A methionine on a short helix forms the centre of this binding site, offering a flexible, nonpolar side chain for a binder to close around. The target was an SCP2 domain-containing protein from the TACK group of archaea, possibly a single domain of a longer chain, and the binder was a minibinder of 63 residues.

Target sequence: MDQPFSNHVSGRYIFGSREWVQAFVDILNSDKEYESAARGWEDPIILAITSLPPPVKEHFKTEQVAVWLDLYHGKCRGFEILSKADEKEAPIVIMGSYDVMKKVALGRLSPTVAVMTGQLKVKGNVAKLLSNAAASSAFVNAIKKVPTEFLA

Starting binder: SKGTPEDLDRYVDRQLSKAIRRLREIIKEIEQGKSDVKLTDEDIEAILKEVAANAIYTFLAAQ

Here is the predicted structure of the unmutated complex.
Amino acid sequence: MDQPFSNHVSGRYIFGSREWVQAFVDILNSDKEYESAARGWEDPIILAITSLPPPVKEHFKTEQVAVWLDLYHGKCRGFEILSKADEKEAPIVIMGSYDVMKKVALGRLSPTVAVMTGQLKVKGNVAKLLSNAAASSAFVNAIKKVPTEFLA
Amino acid sequence: SKGTPEDLDRYVDRQLSKAIRRLREIIKEIEQGKSDVKLTDEDIEAILKEVAANAIYTFLAAQ
């Protein structure tokens, strides 16, 4: 049974929600590891979660959750929630199933491994993404700091 | 049932094969001019080492 402090604290965010993304961006923008590793990065990205499990689909009333992130020199300057990954242009679009994205967010699956084994699909300059593994690692380390509730 | 050393070898080989196939696709895209960033030998080595290490860890954690 969840306690009021663990389940209802305003700092715990449903994975994939706008509130989760805002909390993540706040954490990322104060993360010195990410700032250093991503200092040379200038490309916005789109992250999209597909194959949503029934409880997640029921909560969001959608088939897909997607976000555009304005990543720039070790900071995120803003974000936009998208209904589908193709609603906005970005030089890099990363797509994965809910199960895969959850594993990556929990640090149980490296983004590099996920890309190389076909668990994440990348549209755009995948070589640029792979040549910046330290930034990807720092990005995931920041994700792991978000107080997160997974609905599935 | 507990996996054998041969089961581990097959699992790791399968994961590396997937990674190598994906890597060939990426190199082809670079050769076709779809990317101006190249992967260095050091990048390729690091990628394959990470895939192998993850495969070993994943197999052993499931025992």

All structures and changes in binding described here were computed, and none was measured.

The methionine was target M116. In the starting model, binder R22, L23 and I26 met it from helix 1, and I47 and V51 from helix 2. On one side, binder E50 and N54 lay against target V113, with E50 hydrogen-bonded to target S110. On the other, the binder's connecting loop ran past target N125, A127, K128 and S131. Each trial made a single change to the parent sequence, meaning the best design up to that point, and was compared with it.

Trial 1 made the change E50->Q, and predicted affinity fell sharply. The glutamate, on helix 2, had formed a hydrogen bond with target S110 while resting against V113. The variant could not be placed reliably on the target, so its contacts were unknown. Glutamine has nearly the same shape as glutamate but no charge, which suggested that the carboxylate mattered.

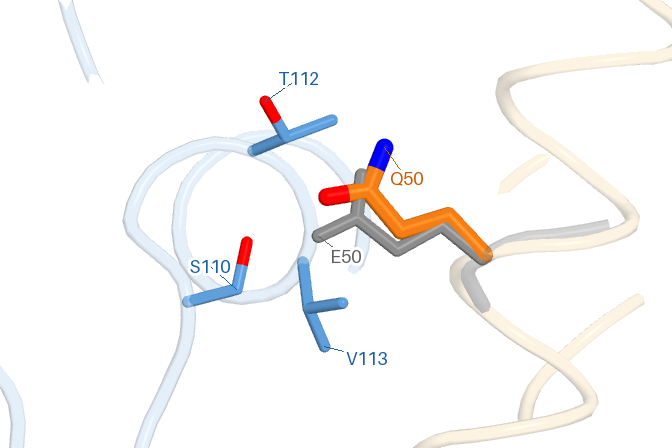
E50->Q, laid onto the parent's pose near target S110, T112 and V113, with the old side chain in gray, the new one in orange and target residues in blue. Each close-up shows one of several predicted models, with close polar atoms joined by dashes; a bond that most other predictions lack is treated as absent in the text.

With A19->G in trial 2, the design was expected to be a weaker binder. This helix 1 position only grazed target M116, both before and after. Glycine lacks alanine's methyl group and makes a helix more flexible, so the cost may have come from a less stable helix or from the loss of a little nonpolar surface beside the methionine.

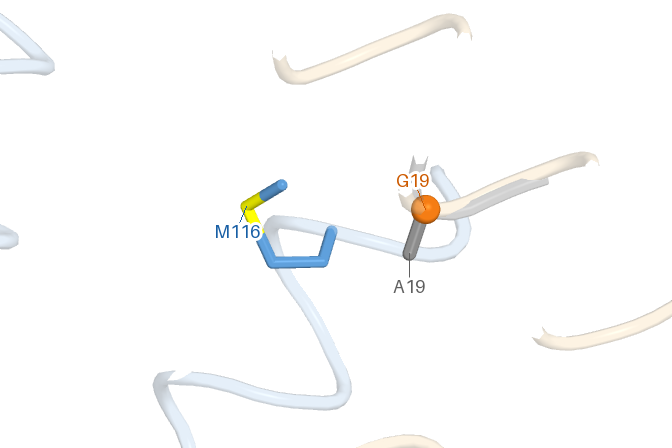
A19->G beside target M116.

Trial 3, K18->L, left predicted affinity about the same. The lysine on helix 1 had leaned against target T117, whereas the leucine made only a glancing contact with M116. The T117 contact appeared to be dispensable, or at least easily compensated. The lysine stayed.

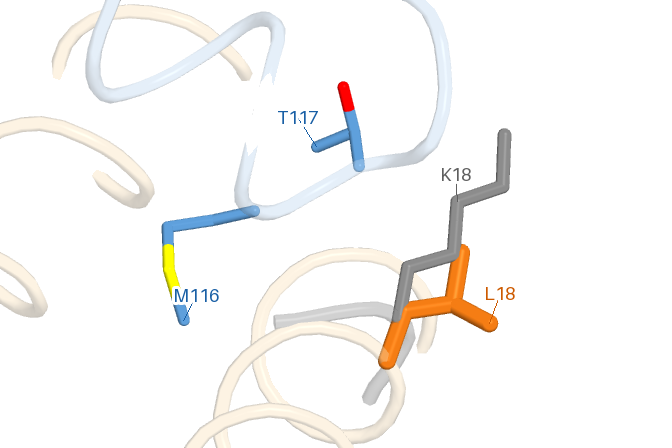
K18->L with target M116 and T117.

In trial 4, D43->Q raised predicted affinity. The aspartate on helix 2 had scarcely reached target S131. Glutamine, longer by one carbon, settled against that serine and formed a hydrogen bond with its backbone, although binder L39 lost its contact with target A127. The extra reach and a neutral amide, which can donate as well as accept hydrogen bonds, probably suited this edge of the site. Q43 became part of the parent sequence.

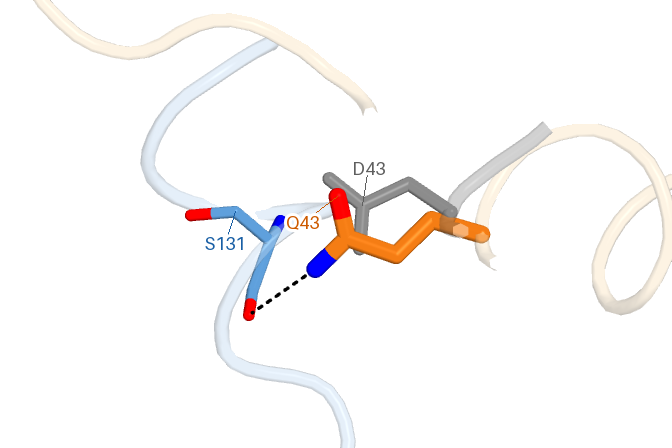
D43->Q beside target S131.

Trial 5 tested E50->S, which was expected to be a much weaker binder. Serine no longer bonded to target S110 and only brushed V113. Elsewhere, binder Q43 lost its hydrogen bond to the S131 backbone. A hydroxyl can form hydrogen bonds, but on so short a side chain it apparently could not stand in for the long, charged glutamate.

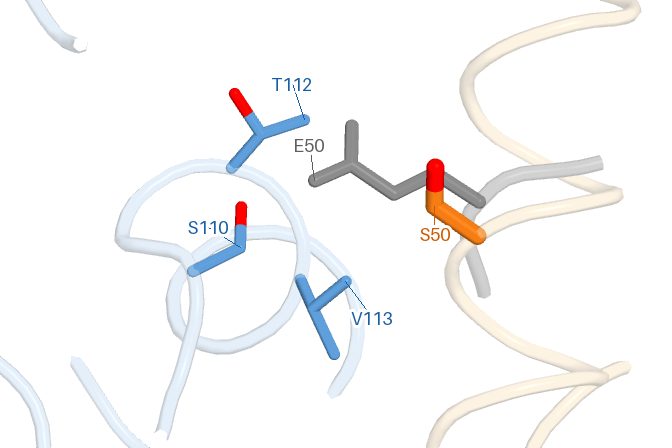
E50->S with target S110, T112 and V113.

After A62->S in trial 6, predicted affinity was essentially unchanged. Position 62 lay at the far end of helix 2, and neither residue kept up any contact with the target. Adding a hydroxyl there gave the interface nothing to use, and the change was not kept.

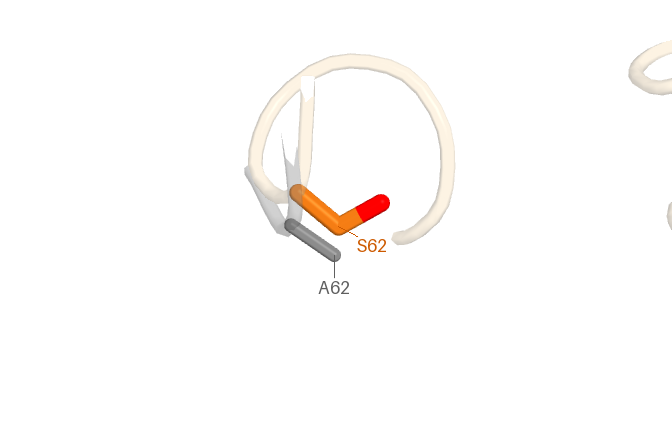
A62->S, with no target residue close enough to be drawn.

E29->R, in trial 7, brought a large drop in predicted affinity. The glutamate on helix 1 had made only slight contact with target V126, and the variant gave no dependable model of the complex. So light a contact did not explain so large a loss. The change did reverse a charge, which might have disturbed the binder's own helix or its electrostatic match to the target.

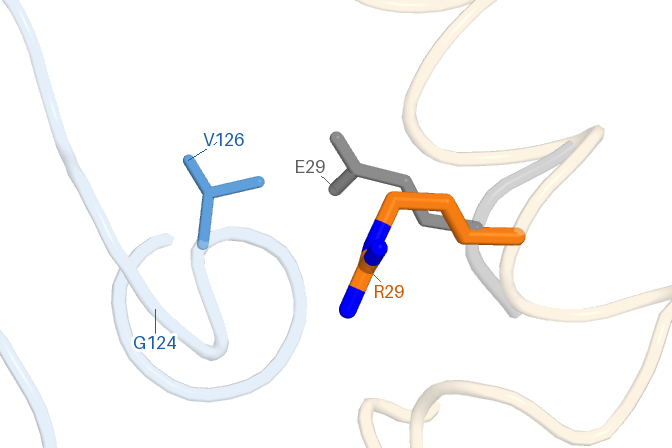
E29->R, laid onto the parent's pose near target G124 and V126.

Trial 8 introduced A19->D, and the variant was expected to bind far more weakly. In the current parent sequence, the alanine sat against target M116. Aspartate only skimmed M116 and T117, and the surroundings shifted: binder I26 came off M116, while binder E50 traded its contact with target V113 for one with T112. A carboxylate is costly to shield from water beside a nonpolar side chain. Taken with the glycine result, this suggested that position 19 needed a small, nonpolar residue that favors a helix.

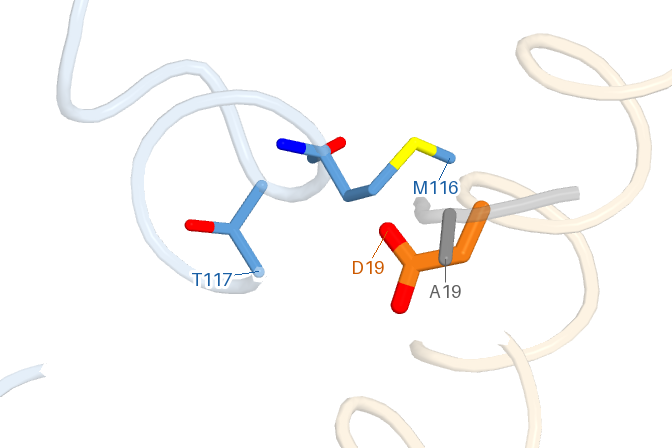
A19->D with target M116 and T117.

In trial 9, the change was E29->K, and predicted affinity fell steeply. As with arginine, no trustworthy bound arrangement emerged to compare with the glutamate's faint contact with target V126. Two differently shaped positive side chains had now given the same result, making charge reversal the likeliest common cause. Without a neutral variant, losing the negative charge could not be separated from gaining a positive one.

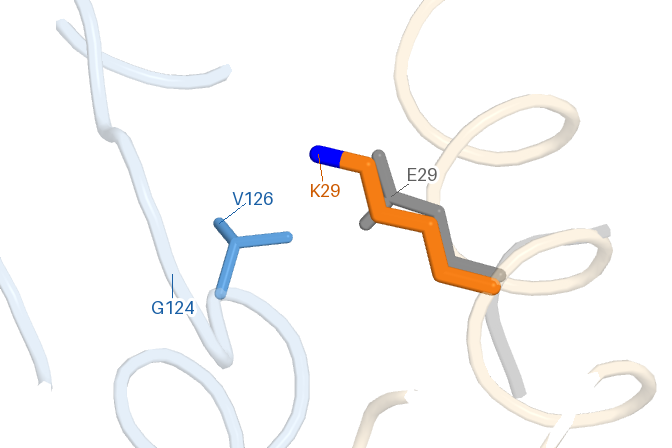
E29->K, laid onto the parent's pose near target G124 and V126.

Trial 10, D9->E, made no appreciable difference to predicted affinity. This position, early in helix 1, had no lasting contact with the target in either form. The change kept the charge and merely lengthened a side chain outside the interface. The parent sequence retained D9.

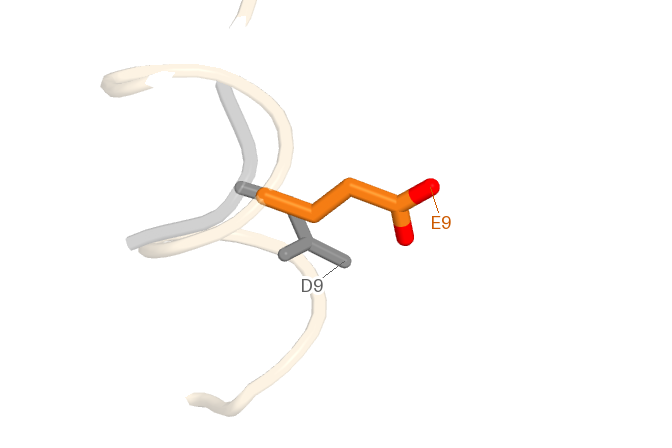
D9->E, with no target residue near enough to be shown.

Trial 11 returned to E50->Q, now with Q43 present, and gave a design expected to be a much weaker binder. This time the complex could be modelled. Glutamine kept both the hydrogen bond to target S110 and the contact with V113, although binder Q43 lost its bond to the S131 backbone. The local contacts therefore did not account for the fall. A charged acceptor generally forms a stronger hydrogen bond than a neutral one, and the charge may also have complemented the nearby target R108, though no direct contact with it was seen.

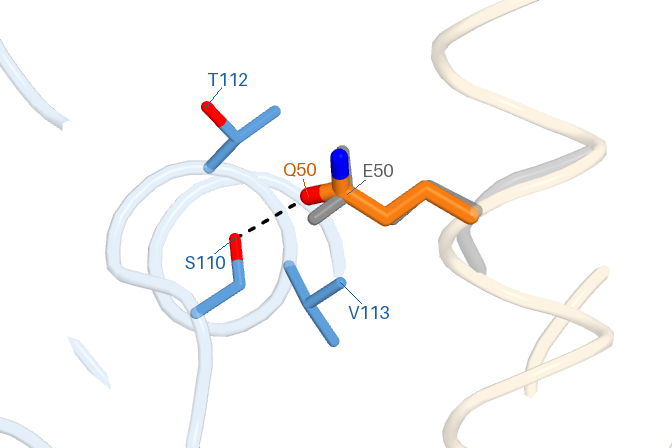
E50->Q with target S110, T112 and V113.

With E50->L in trial 12, predicted affinity dropped a long way. Leucine might in principle have covered target V113 as the glutamate did, but it could not hydrogen-bond to S110, and the variant's position on the target was too uncertain to interpret. An amide, a hydroxyl and a hydrocarbon had now all fared badly here. What they shared was the absence of the carboxylate.

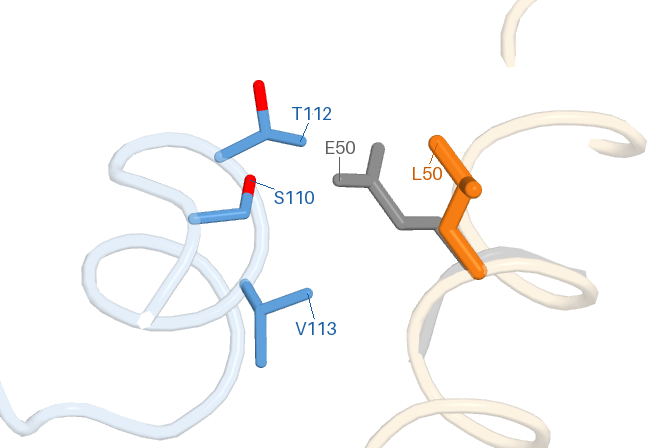
E50->L, laid onto the parent's pose near target S110, T112 and V113.

Trial 13 made the change S35->L, and the result was expected to be a far weaker binder. The serine, in the binder's loop, had formed a hydrogen bond with target N125. Leucine lay against N125 and A127 but could not make that bond. The added nonpolar contact seemed a poor exchange for a polar link that may also have held the loop in place.

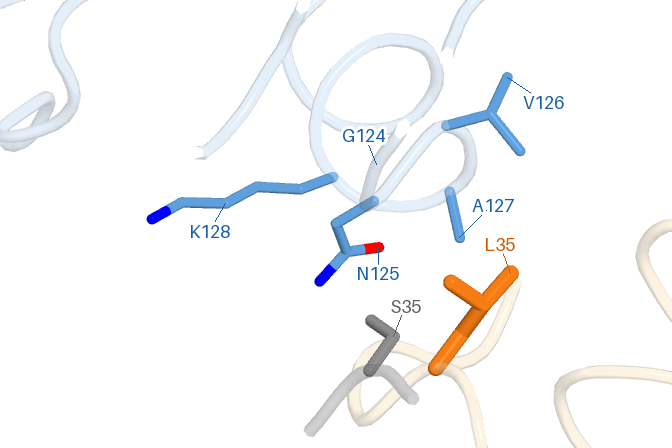
S35->L with target G124, N125, V126, A127 and K128.

V51->N lowered predicted affinity in trial 14. The valine on helix 2 had rested on target M116, and the asparagine touched both M116 and V113. Touching more of the target did not help, probably because those nonpolar side chains offered the amide no good replacement for its hydrogen bonds to water. Asparagine is also a relatively poor helix former.

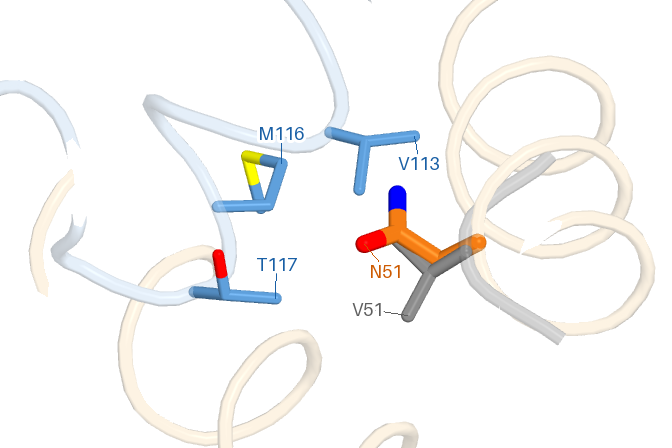
V51->N with target V113, M116 and T117.

In trial 15, V37->L was expected to weaken binding greatly. Both side chains lay against target K128 from the binder's loop, so the direct contact did not explain the difference. Elsewhere, binder Q43 lost its hydrogen bond to the backbone of target S131. Leucine is longer than valine and branches farther from the backbone, so it may have nudged the loop and the start of helix 2 out of position.

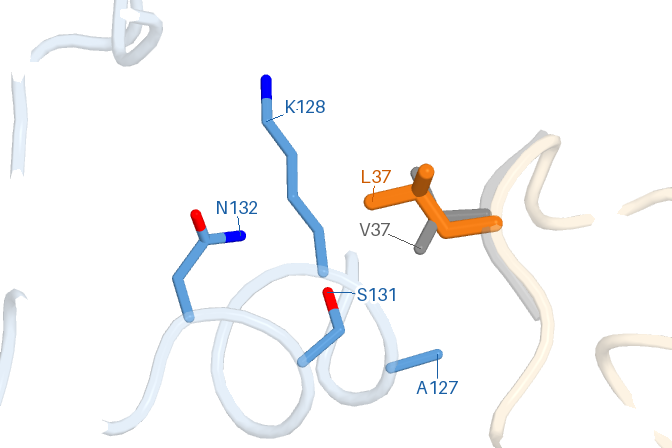
V37->L with target A127, K128, S131 and N132.

Trial 16 tested V51->F, and predicted affinity fell heavily. Phenylalanine kept the valine's contact with target M116 and extended to T117. However, binder I26 lost its hold on M116, and binder E50 picked up a contact with target T112. The ring probably crowded the space around the methionine and displaced a neighbour. Together with the asparagine result, this suggested that position 51 had to be both nonpolar and compact.

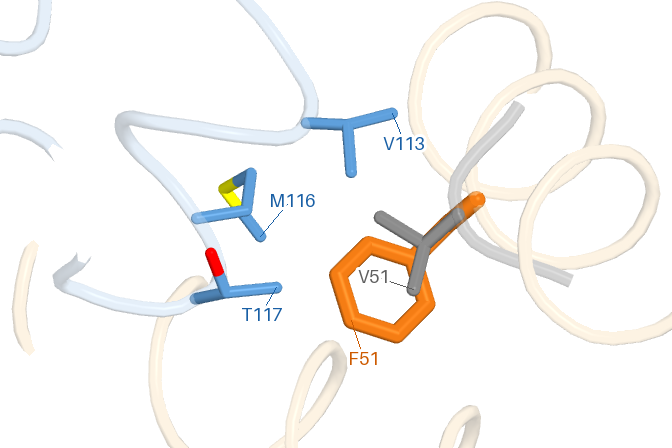
V51->F with target V113, M116 and T117.

The I26->L variant of trial 17 was expected to be a weaker binder. From helix 1, isoleucine had spanned target M116, V126 and A127, whereas leucine held only V126. The two residues have the same atoms and similar hydrophobicity, so the difference most likely lay in shape, with isoleucine's branch near the backbone fitting this surface better.

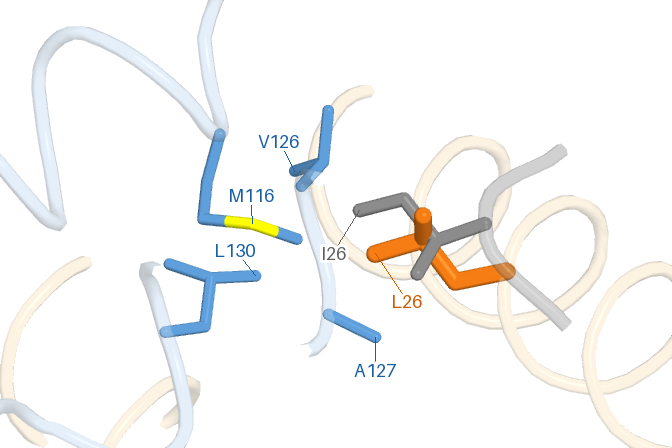
I26->L with target M116, V126, A127 and L130.

Trial 18 introduced A52->K, and predicted affinity rose. Neither residue at this helix 2 position held a steady contact with the target, but the neighbouring binder V51 gained one with target V113. Any benefit was presumably indirect, perhaps a small adjustment of the helix, and the contacts did not establish its cause. K52 joined Q43 in the parent sequence.

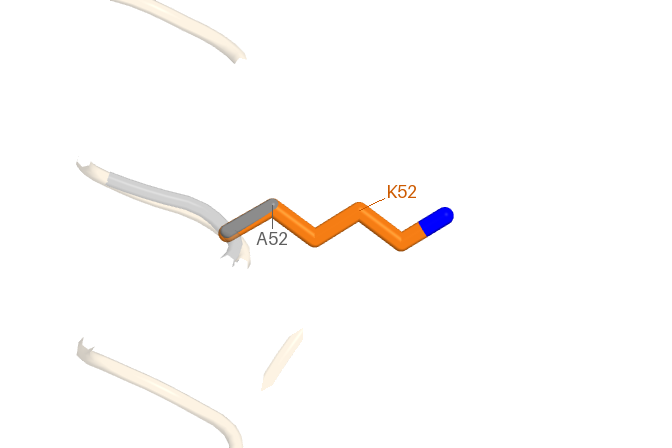
A52->K, with no target residue within drawing distance.

With N54->Q in trial 19, the design was expected to be a stronger binder. The asparagine on helix 2 had simply leaned on target V113. Glutamine kept that contact, added one with L109, and formed hydrogen bonds to the backbone of target R108 and S110. Binder Y57 also came to rest on R108, and binder K18 regained its contact with target T117. An extra carbon apparently brought the amide within reach of a loop whose backbone groups were available for bonding. The change was kept.

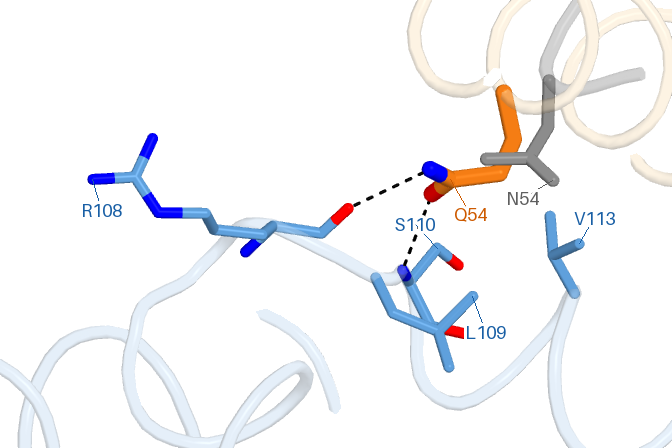
N54->Q with target R108, L109, S110 and V113.

The best design overall carried D43->Q/A52->K/N54->Q. It was expected to be a much stronger binder than the starting design, and its interface was modelled with confidence. In that model, binder Q43 still lay against target S131 but no longer showed the backbone hydrogen bond, so that bond was a less secure feature than the contact itself. Binder V51 now rested on target V113 rather than M116.

Final binder: SKGTPEDLDRYVDRQLSKAIRRLREIIKEIEQGKSDVKLTDEQIEAILKEVKAQAIYTFLAAQ

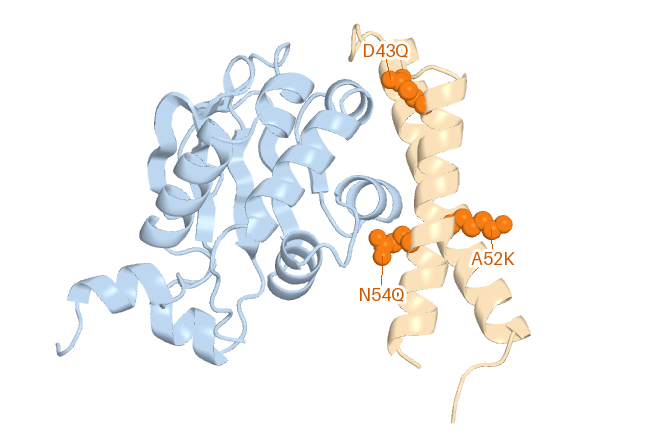
The whole final complex, with the target in pale blue, the binder in pale orange and the side chains that differ from the start as orange spheres.

Overall, the predictions favored a closely fitted, mainly nonpolar centre over target M116, V113, V126 and A127. That meant alanine at binder position 19, isoleucine at 26 and valine at 51, alongside R22, L23, I30 and I47, which contacted the target but were never varied. Glycine or aspartate at 19, leucine at 26, and a polar or bulky residue at 51 all lowered predicted affinity. In the binder's loop, serine at 35 for target N125 and valine at 37 for target K128 were each strongly preferred to leucine.

Around that centre, the predictions favored polar side chains of the right length and charge: glutamate at binder position 50 for target S110, glutamine at 54 for the backbone of the R108 to S110 loop, and glutamine at 43 for S131. Lysine at 52 was favored without a direct contact, while positions 9, 18 and 62 were indifferent to the changes tried. The predictions argued strongly against removing the carboxylate at 50, placing a positive charge at 29, or forcing a charged or oversized side chain against target M116.